# An antibody Fv against a Piscinibacter antitoxin domain

The starting design is an antibody Fv whose heavy and light chains lie across a helical surface of the target, an antitoxin Xre/MbcA/ParS-like toxin-binding domain-containing protein from Piscinibacter gummiphilus.

Target: MLAQWSRPIILSKIDDRNERMTMRRRMMREIADLAYQLEADRLKAKRWLAGRQLPDFGHRTIVEVVCEGDGEQVLRQLEKHQRLI

Starting design: VH: QVQLVQSGGEVKKPGASVKVSCKASGYTFTDYYISWVRQAPGQGLEWMGWINTNSGDTNYEQKFQGRVTMTTDTSTGTAYMELRSLTSDDTAVYYCARGDVLDGGGPYNLGMDVWGQGTTVTVSS VL: DIQLTQSPDSLAVSLGERATINCKSSQSLFNSKYNVNLLAWYQQKPGQPPKLLIYWDLMYESGVPDRFSGSGSGTDFTLTISSLQAEDVAVYYCQQTSSLPFTFGGGTKVDIK

Residues are numbered sequentially along each chain. Heavy CDR-H3 covers target Leu43, Lys46, Arg47, Ala50 and Gly51. Light CDR-L2 and the nearby framework reach from target Arg25 to Ala50, while CDR-L1 meets target Val63.

All structures and changes in binding described here are computed predictions, not measurements. Each mutant is built on and compared with the baseline, the best design up to that point.

## The CDR-H3 loop

Q: Heavy Asp103 has no steady contact with the target. What does Asp103Ser do?

A: It is predicted to be neutral, and the baseline stays. Serine makes no steady contact either, though the backbone of heavy Asp31 gains a hydrogen bond to target Arg47. The charge at position 103 appears dispensable.

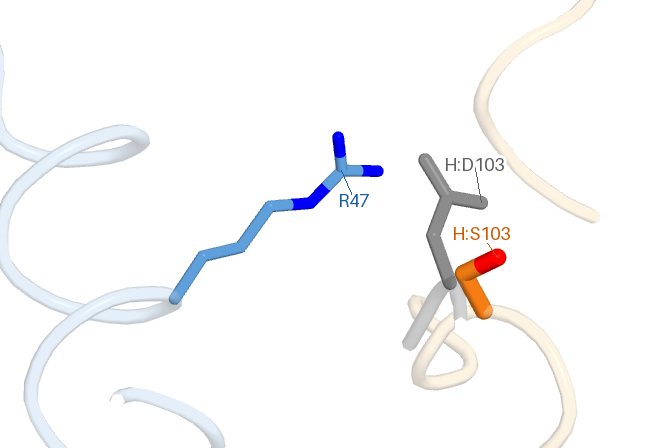
Heavy Asp103Ser near target Arg47, with the old side chain gray, the new one orange and target residues blue. Throughout, dashed lines are the polar contacts of just the one model drawn; the text follows the consensus of the predictions, so the two can differ.

Q: Heavy Leu110 rests against target Lys46 and Ala50, and its backbone hydrogen-bonds to Lys46. How does Leu110Asp fare?

A: It is predicted to diminish binding greatly, and the complex cannot be modelled with confidence. Despite the nearby lysine, a short, charged side chain probably cannot replace leucine's nonpolar fit.

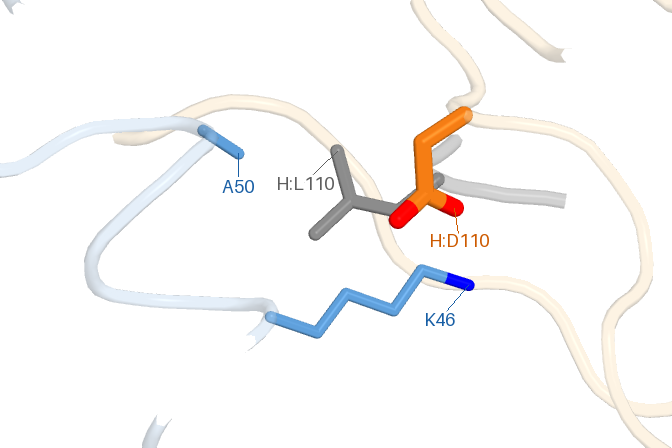
Heavy Leu110Asp with target Lys46 and Ala50.

Q: What about heavy Leu110Tyr, which puts a ring against the same target Lys46 and Ala50?

A: This mutant badly underperforms in silico, and no reliable pose emerges. The site may need leucine's shape, which a long, flat ring cannot reproduce.

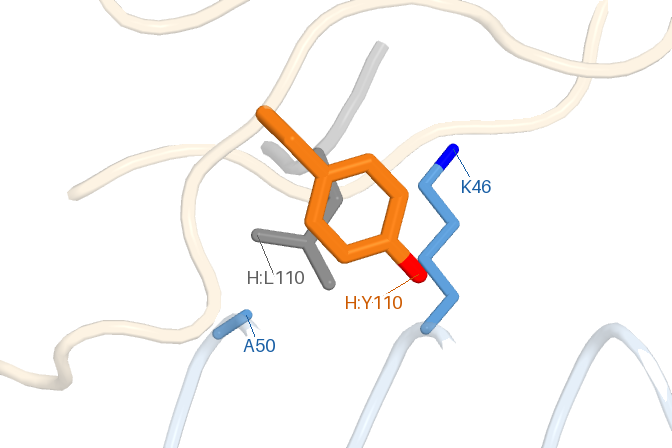
Heavy Leu110Tyr with target Lys46 and Ala50.

## CDR-L2 and its partners

Q: Heavy Asp100 forms a salt bridge with target Arg47. Light Ser62 touches target Tyr36 and hydrogen-bonds to Arg42. What follows from heavy Asp100Asn with light Ser62Gly?

A: The pair is computed to be unfavorable. Asn100 has no steady contact, and Gly62 only grazes its former partners. Losing either the charge or the hydroxyl could be responsible.

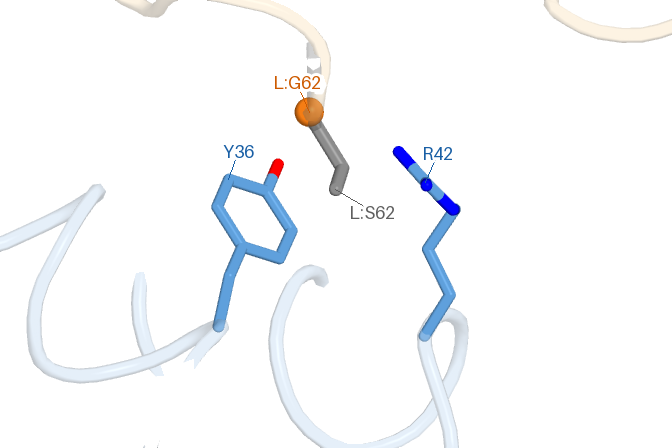
Light Ser62Gly with target Tyr36 and Arg42.

Q: Light Tyr60 lies against target Arg29 and makes a backbone hydrogen bond to target Tyr36. What is the effect of Tyr60Gly?

A: The mutation is predicted to be very harmful, leaving the pose uncertain. Glycine offers Arg29 no side chain to lie against and may also loosen the loop.

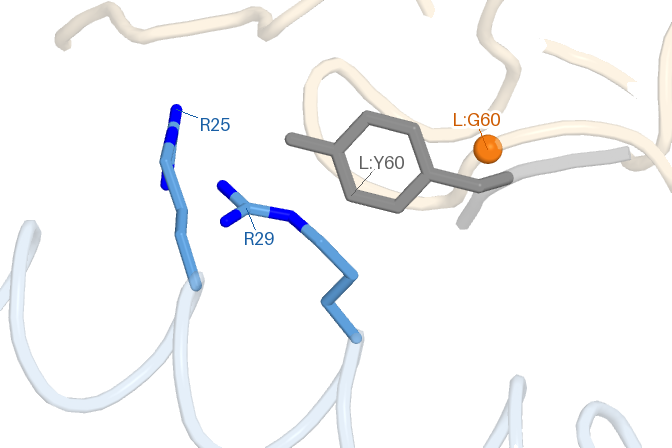
Light Tyr60Gly with target Arg25 and Arg29.

Q: Heavy Tyr32 contacts target Leu43, and light Met59 contacts target Met28 and Leu49. How do heavy Tyr32Ile and light Met59Lys do together?

A: They are predicted to be strongly deleterious, with no dependable model of the complex. A lysine charge in a hydrophobic patch is a plausible cause, but the isoleucine may contribute.

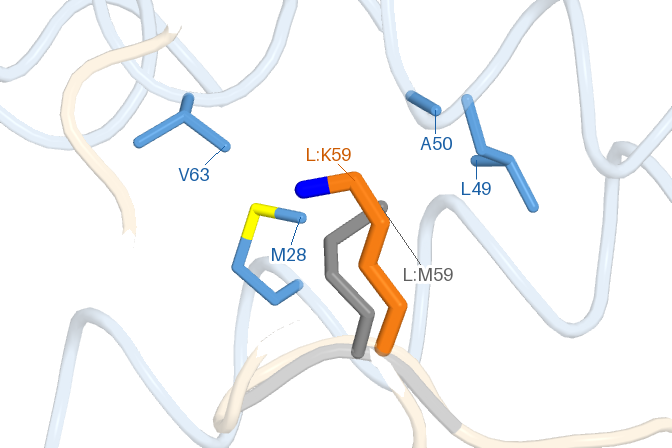
Light Met59Lys with target Met28, Leu49, Ala50 and Val63.

Q: Light Asn35 only brushes target Val63 and Glu64, while light Met59 sits against target Met28 and Leu49. What happens with Asn35Lys plus Met59Leu?

A: The pair is predicted to boost binding, and both mutations enter the baseline. Lys35 forms a salt bridge with Glu64, Leu59 settles against target Ala50, and heavy Arg98 loses contact with target Leu43. The lysine plausibly supplies a complementary charge while the leucine keeps its patch nonpolar, but their contributions cannot be separated.

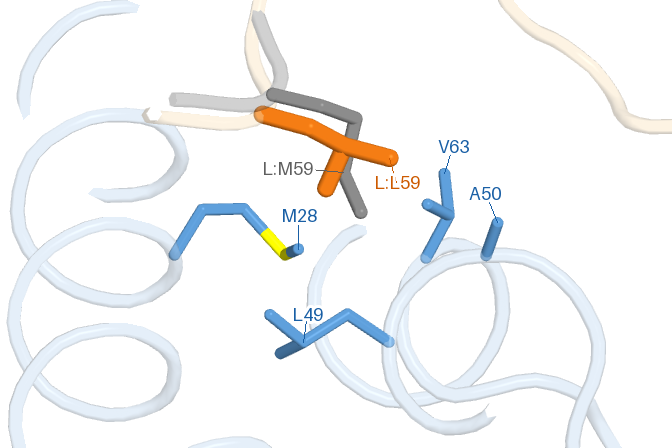
Light Met59Leu with target Met28, Leu49, Ala50 and Val63.

Q: Light Glu61 lies along target Lys46 and forms a salt bridge with it. What does Glu61Asp change?

A: The mutation is predicted to be harmless but no improvement, so it is not kept. Asp61 pairs with target Arg42 instead, and heavy Arg98 regains target Leu43. With two basic residues nearby, either acid can apparently find a partner.

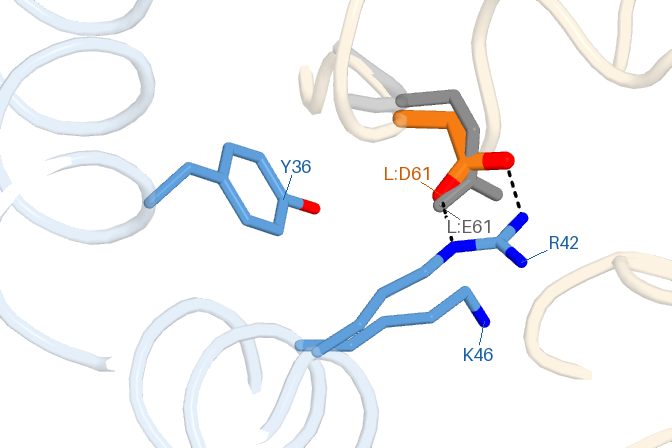
Light Glu61Asp with target Tyr36, Arg42 and Lys46.

Q: How does light Tyr60Pro compare with the tyrosine that covers target Arg29 and bonds through its backbone to Tyr36?

A: It underperforms in silico. Proline keeps the backbone bond and touches target Arg29 and Ala32, while light Asp66, Phe68 and Ser69 gain contacts with target Arg29 or Arg25. These evidently do not compensate, perhaps because the broad aromatic ring suits the arginine better.

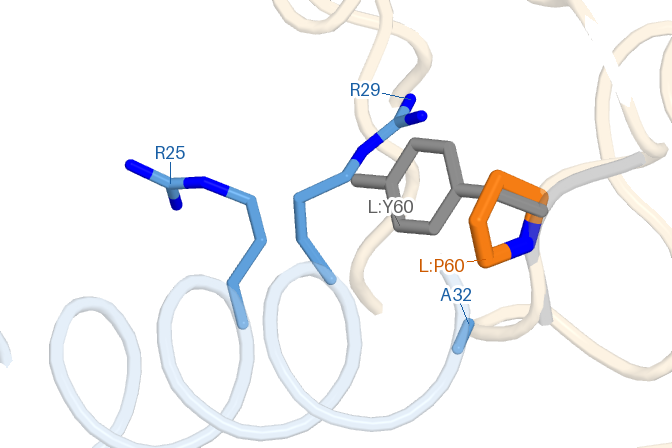
Light Tyr60Pro with target Arg25, Arg29 and Ala32.

## Where CDR-H3 and the light chain grip the helices

Q: Heavy Leu110 touches target Ala50 and bonds through its backbone to Lys46. Light Ser62 touches target Tyr36 and Arg42. What do heavy Leu110Pro and light Ser62Asp do?

A: Together they are computed to be highly unfavorable. Pro110 has no steady contact, whereas Asp62 keeps serine's neighbors. Light Asp66 gains a salt bridge to target Arg29, but light Lys35 loses its bridge to target Glu64. Proline, which lacks a backbone NH and constrains the loop, is the likelier cause, though it is not tested alone.

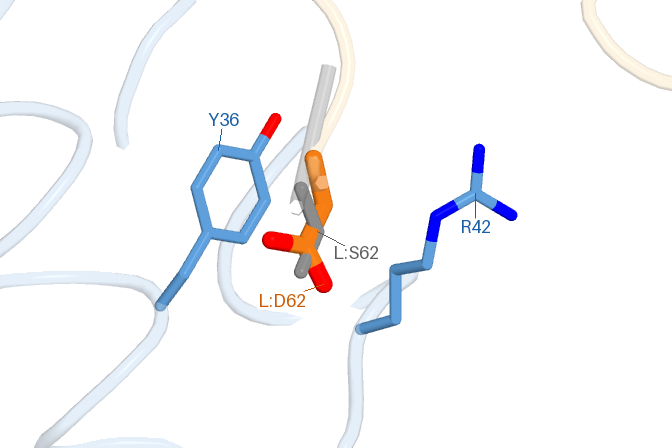
Light Ser62Asp with target Tyr36 and Arg42.

Q: Heavy Leu110Phe keeps a nonpolar side chain at the position touching target Ala50 and bonded to Lys46. What is the result?

A: A large loss of binding is predicted. Phenylalanine touches target Arg47 and Ala50, but the backbone bond to Lys46 is gone. As with tyrosine, a ring seems to fit poorly, so hydrophobicity alone is not enough.

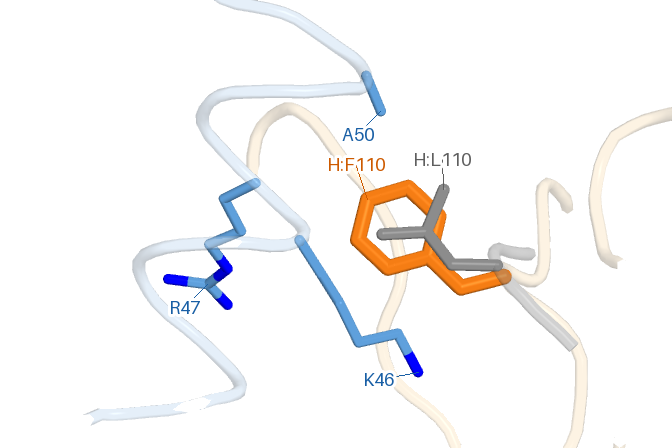
Heavy Leu110Phe with target Lys46, Arg47 and Ala50.

Q: Light Tyr34 skims target Ala50, and light Tyr60 engages target Arg29 and Tyr36. How does Tyr34Gly with Tyr60Leu fare?

A: The combination is predicted to be severely deleterious, and the binder cannot be placed confidently. This fits a need for the ring at position 60, although Gly34 might also unsettle CDR-L1.

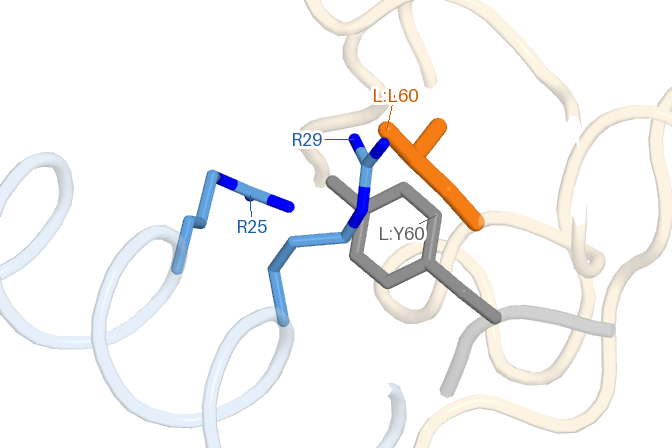
Light Tyr60Leu with target Arg25 and Arg29.

Q: Heavy Leu102 touches target Gly51, while light Tyr60 contacts target Arg29 and Tyr36. What comes of heavy Leu102Phe with light Tyr60Asp?

A: The mutant underperforms in silico by a wide margin. Yet Phe102 contacts target Arg47 and Gly51, and Asp60 keeps the backbone bond while forming salt bridges with target Arg25 and Arg29. The contacts do not explain the loss well; exposed salt bridges may be a poor exchange for an aromatic surface.

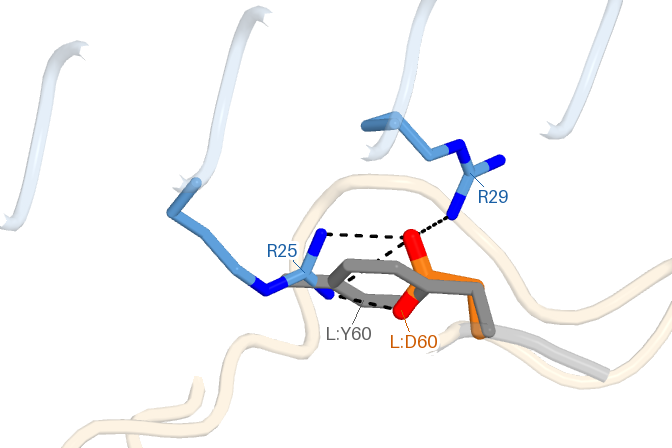
Light Tyr60Asp with target Arg25 and Arg29.

## CDR-L3 and the heavy-chain edge

Q: Light Phe102, in CDR-L3, makes no steady target contact. What does Phe102Leu do?

A: It is predicted to be beneficial and joins the baseline. The leucine makes no steady contact either. Elsewhere, heavy Asp31 meets target Leu43, the light Asp57 backbone bonds to target Arg25, and light Glu61 adds a salt bridge to target Arg42, while light Ser71 leaves Arg25. The effect is presumably indirect, perhaps through how the two chains sit together.

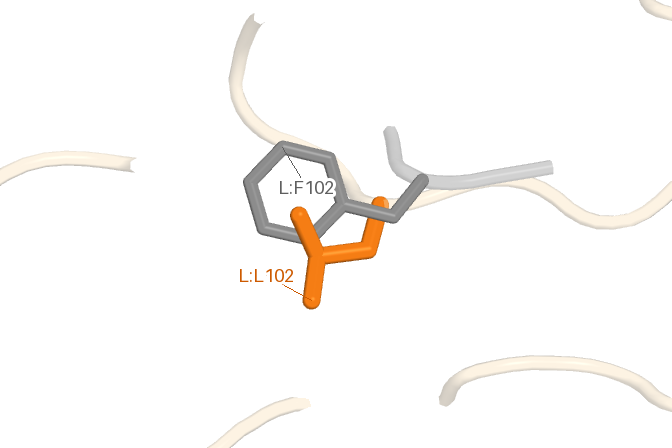
Light Phe102Leu, with no target residue close enough to be drawn.

Q: Heavy Asp31 now lies against target Leu43. How does Asp31Asn fare?

A: The mutation is predicted to diminish binding. Asn31 makes only slight contact with target Arg47, and heavy Asp100 no longer lies against that arginine. A negative charge may be useful beside this basic surface.

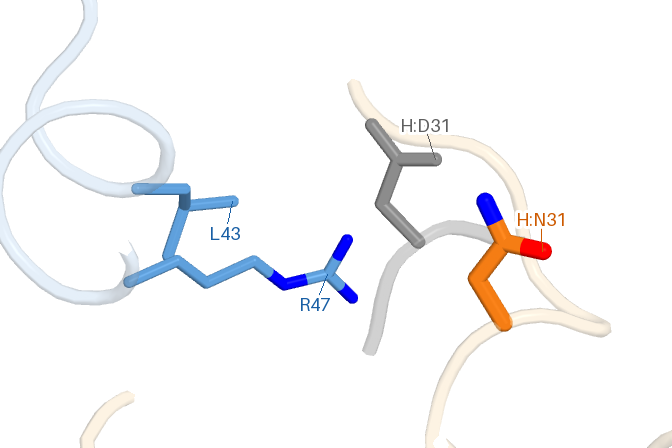
Heavy Asp31Asn with target Leu43 and Arg47.

Q: And heavy Asp31Arg, at the same position by target Leu43?

A: It is predicted to be harmful. Arg31 brings positive charge close to target Arg47, and the light Asp57 and Glu61 contacts gained with Phe102Leu disappear. Repulsion may contribute, but the asparagine result suggests that losing the acid is costly in itself.

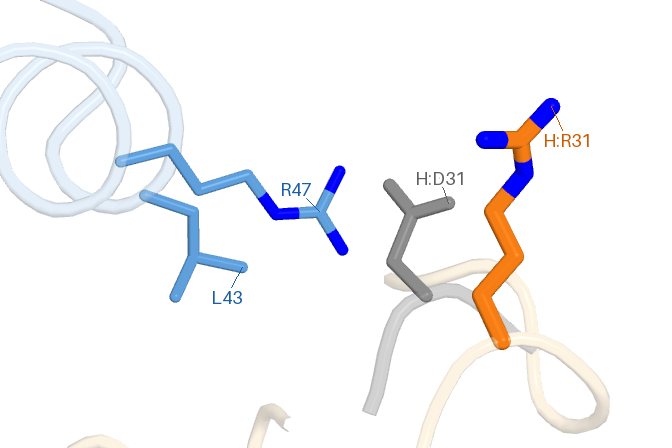
Heavy Asp31Arg with target Leu43 and Arg47.

Q: Heavy Leu102 now touches target Arg47 and Ala50. What does Leu102Phe do alone?

A: It is predicted to be neutral and is not kept. The ring lies against target Arg47 and Gly51, so there appears to be room for either side chain. This points to light Tyr60Asp as the cause of the earlier paired loss, although the baseline has since changed.

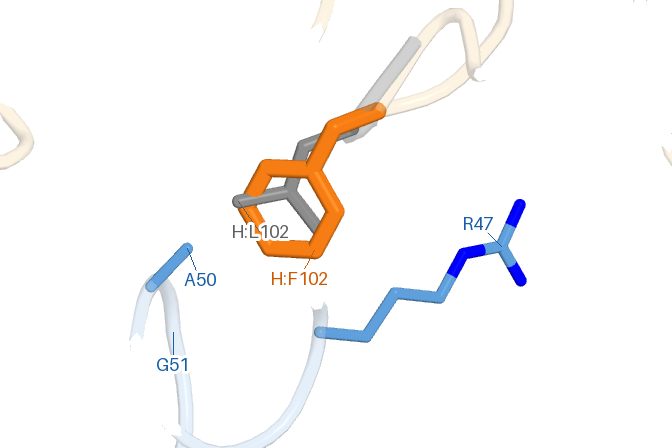
Heavy Leu102Phe with target Arg47, Ala50 and Gly51.

Q: Heavy Tyr32 rests against target Leu43. What is the effect of Tyr32Ser?

A: The mutant outperforms in silico and becomes the baseline. Serine has no steady contact. Heavy Asp31 trades Leu43 for a backbone hydrogen bond to target Arg47, and heavy Leu110 also reaches Arg47. Removing the ring may let neighboring loops settle more closely.

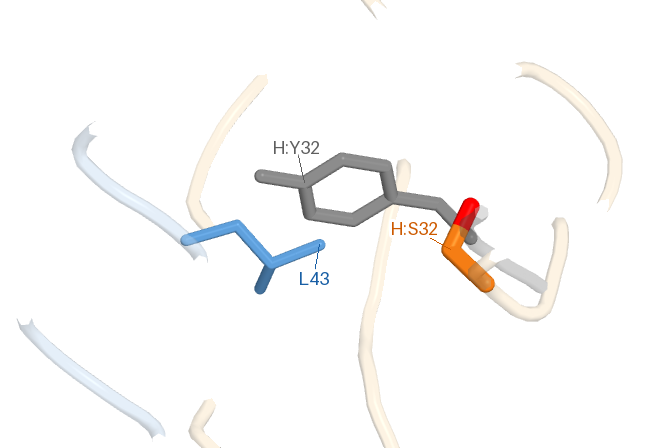
Heavy Tyr32Ser with target Leu43.

## What this target wants

The best design carries heavy Tyr32Ser and light Asn35Lys, Met59Leu and Phe102Leu. It far outperforms the starting design in silico, and its interface is modelled with confidence.

Final design: VH: QVQLVQSGGEVKKPGASVKVSCKASGYTFTDSYISWVRQAPGQGLEWMGWINTNSGDTNYEQKFQGRVTMTTDTSTGTAYMELRSLTSDDTAVYYCARGDVLDGGGPYNLGMDVWGQGTTVTVSS VL: DIQLTQSPDSLAVSLGERATINCKSSQSLFNSKYKVNLLAWYQQKPGQPPKLLIYWDLLYESGVPDRFSGSGSGTDFTLTISSLQAEDVAVYYCQQTSSLPLTFGGGTKVDIK

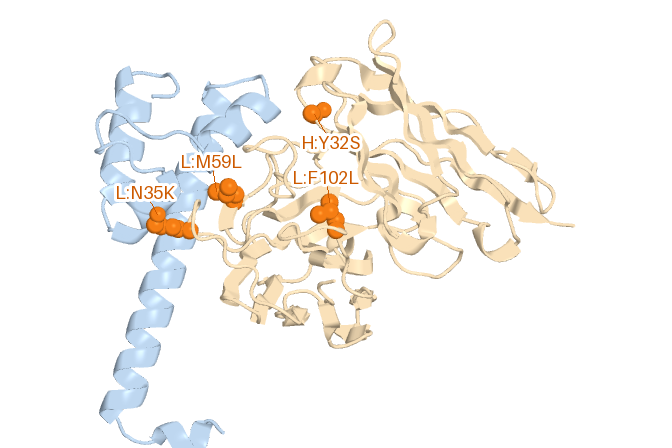
The whole final complex, with the target pale blue, the binder pale orange and side chains that differ from the start as orange spheres.

The predictions most clearly favor keeping heavy Leu110, against target Lys46, and light Tyr60, against target Arg29. Every mutant that replaces either underperforms.

They also favor acids facing target Arg42, Lys46 and Arg47. Heavy Asp100, heavy Asp113 and light Glu61 supply the salt bridges, with aspartate also tolerated at light 61, and heavy 31 does best as aspartate. The favored light-chain pairing is lysine at 35, opposite target Glu64, with nonpolar leucine at 59, by target Ala50. Heavy 102 accepts leucine or phenylalanine. Serine at heavy 32 and leucine at light 102 are predicted to be helpful without steadily touching the target.

The predictions argue against rings or an acid at heavy 110, removing the ring at light 60, and removing or reversing the charge at heavy 31. Lysine at light 59 is suspect too, though it is seen only alongside another mutation.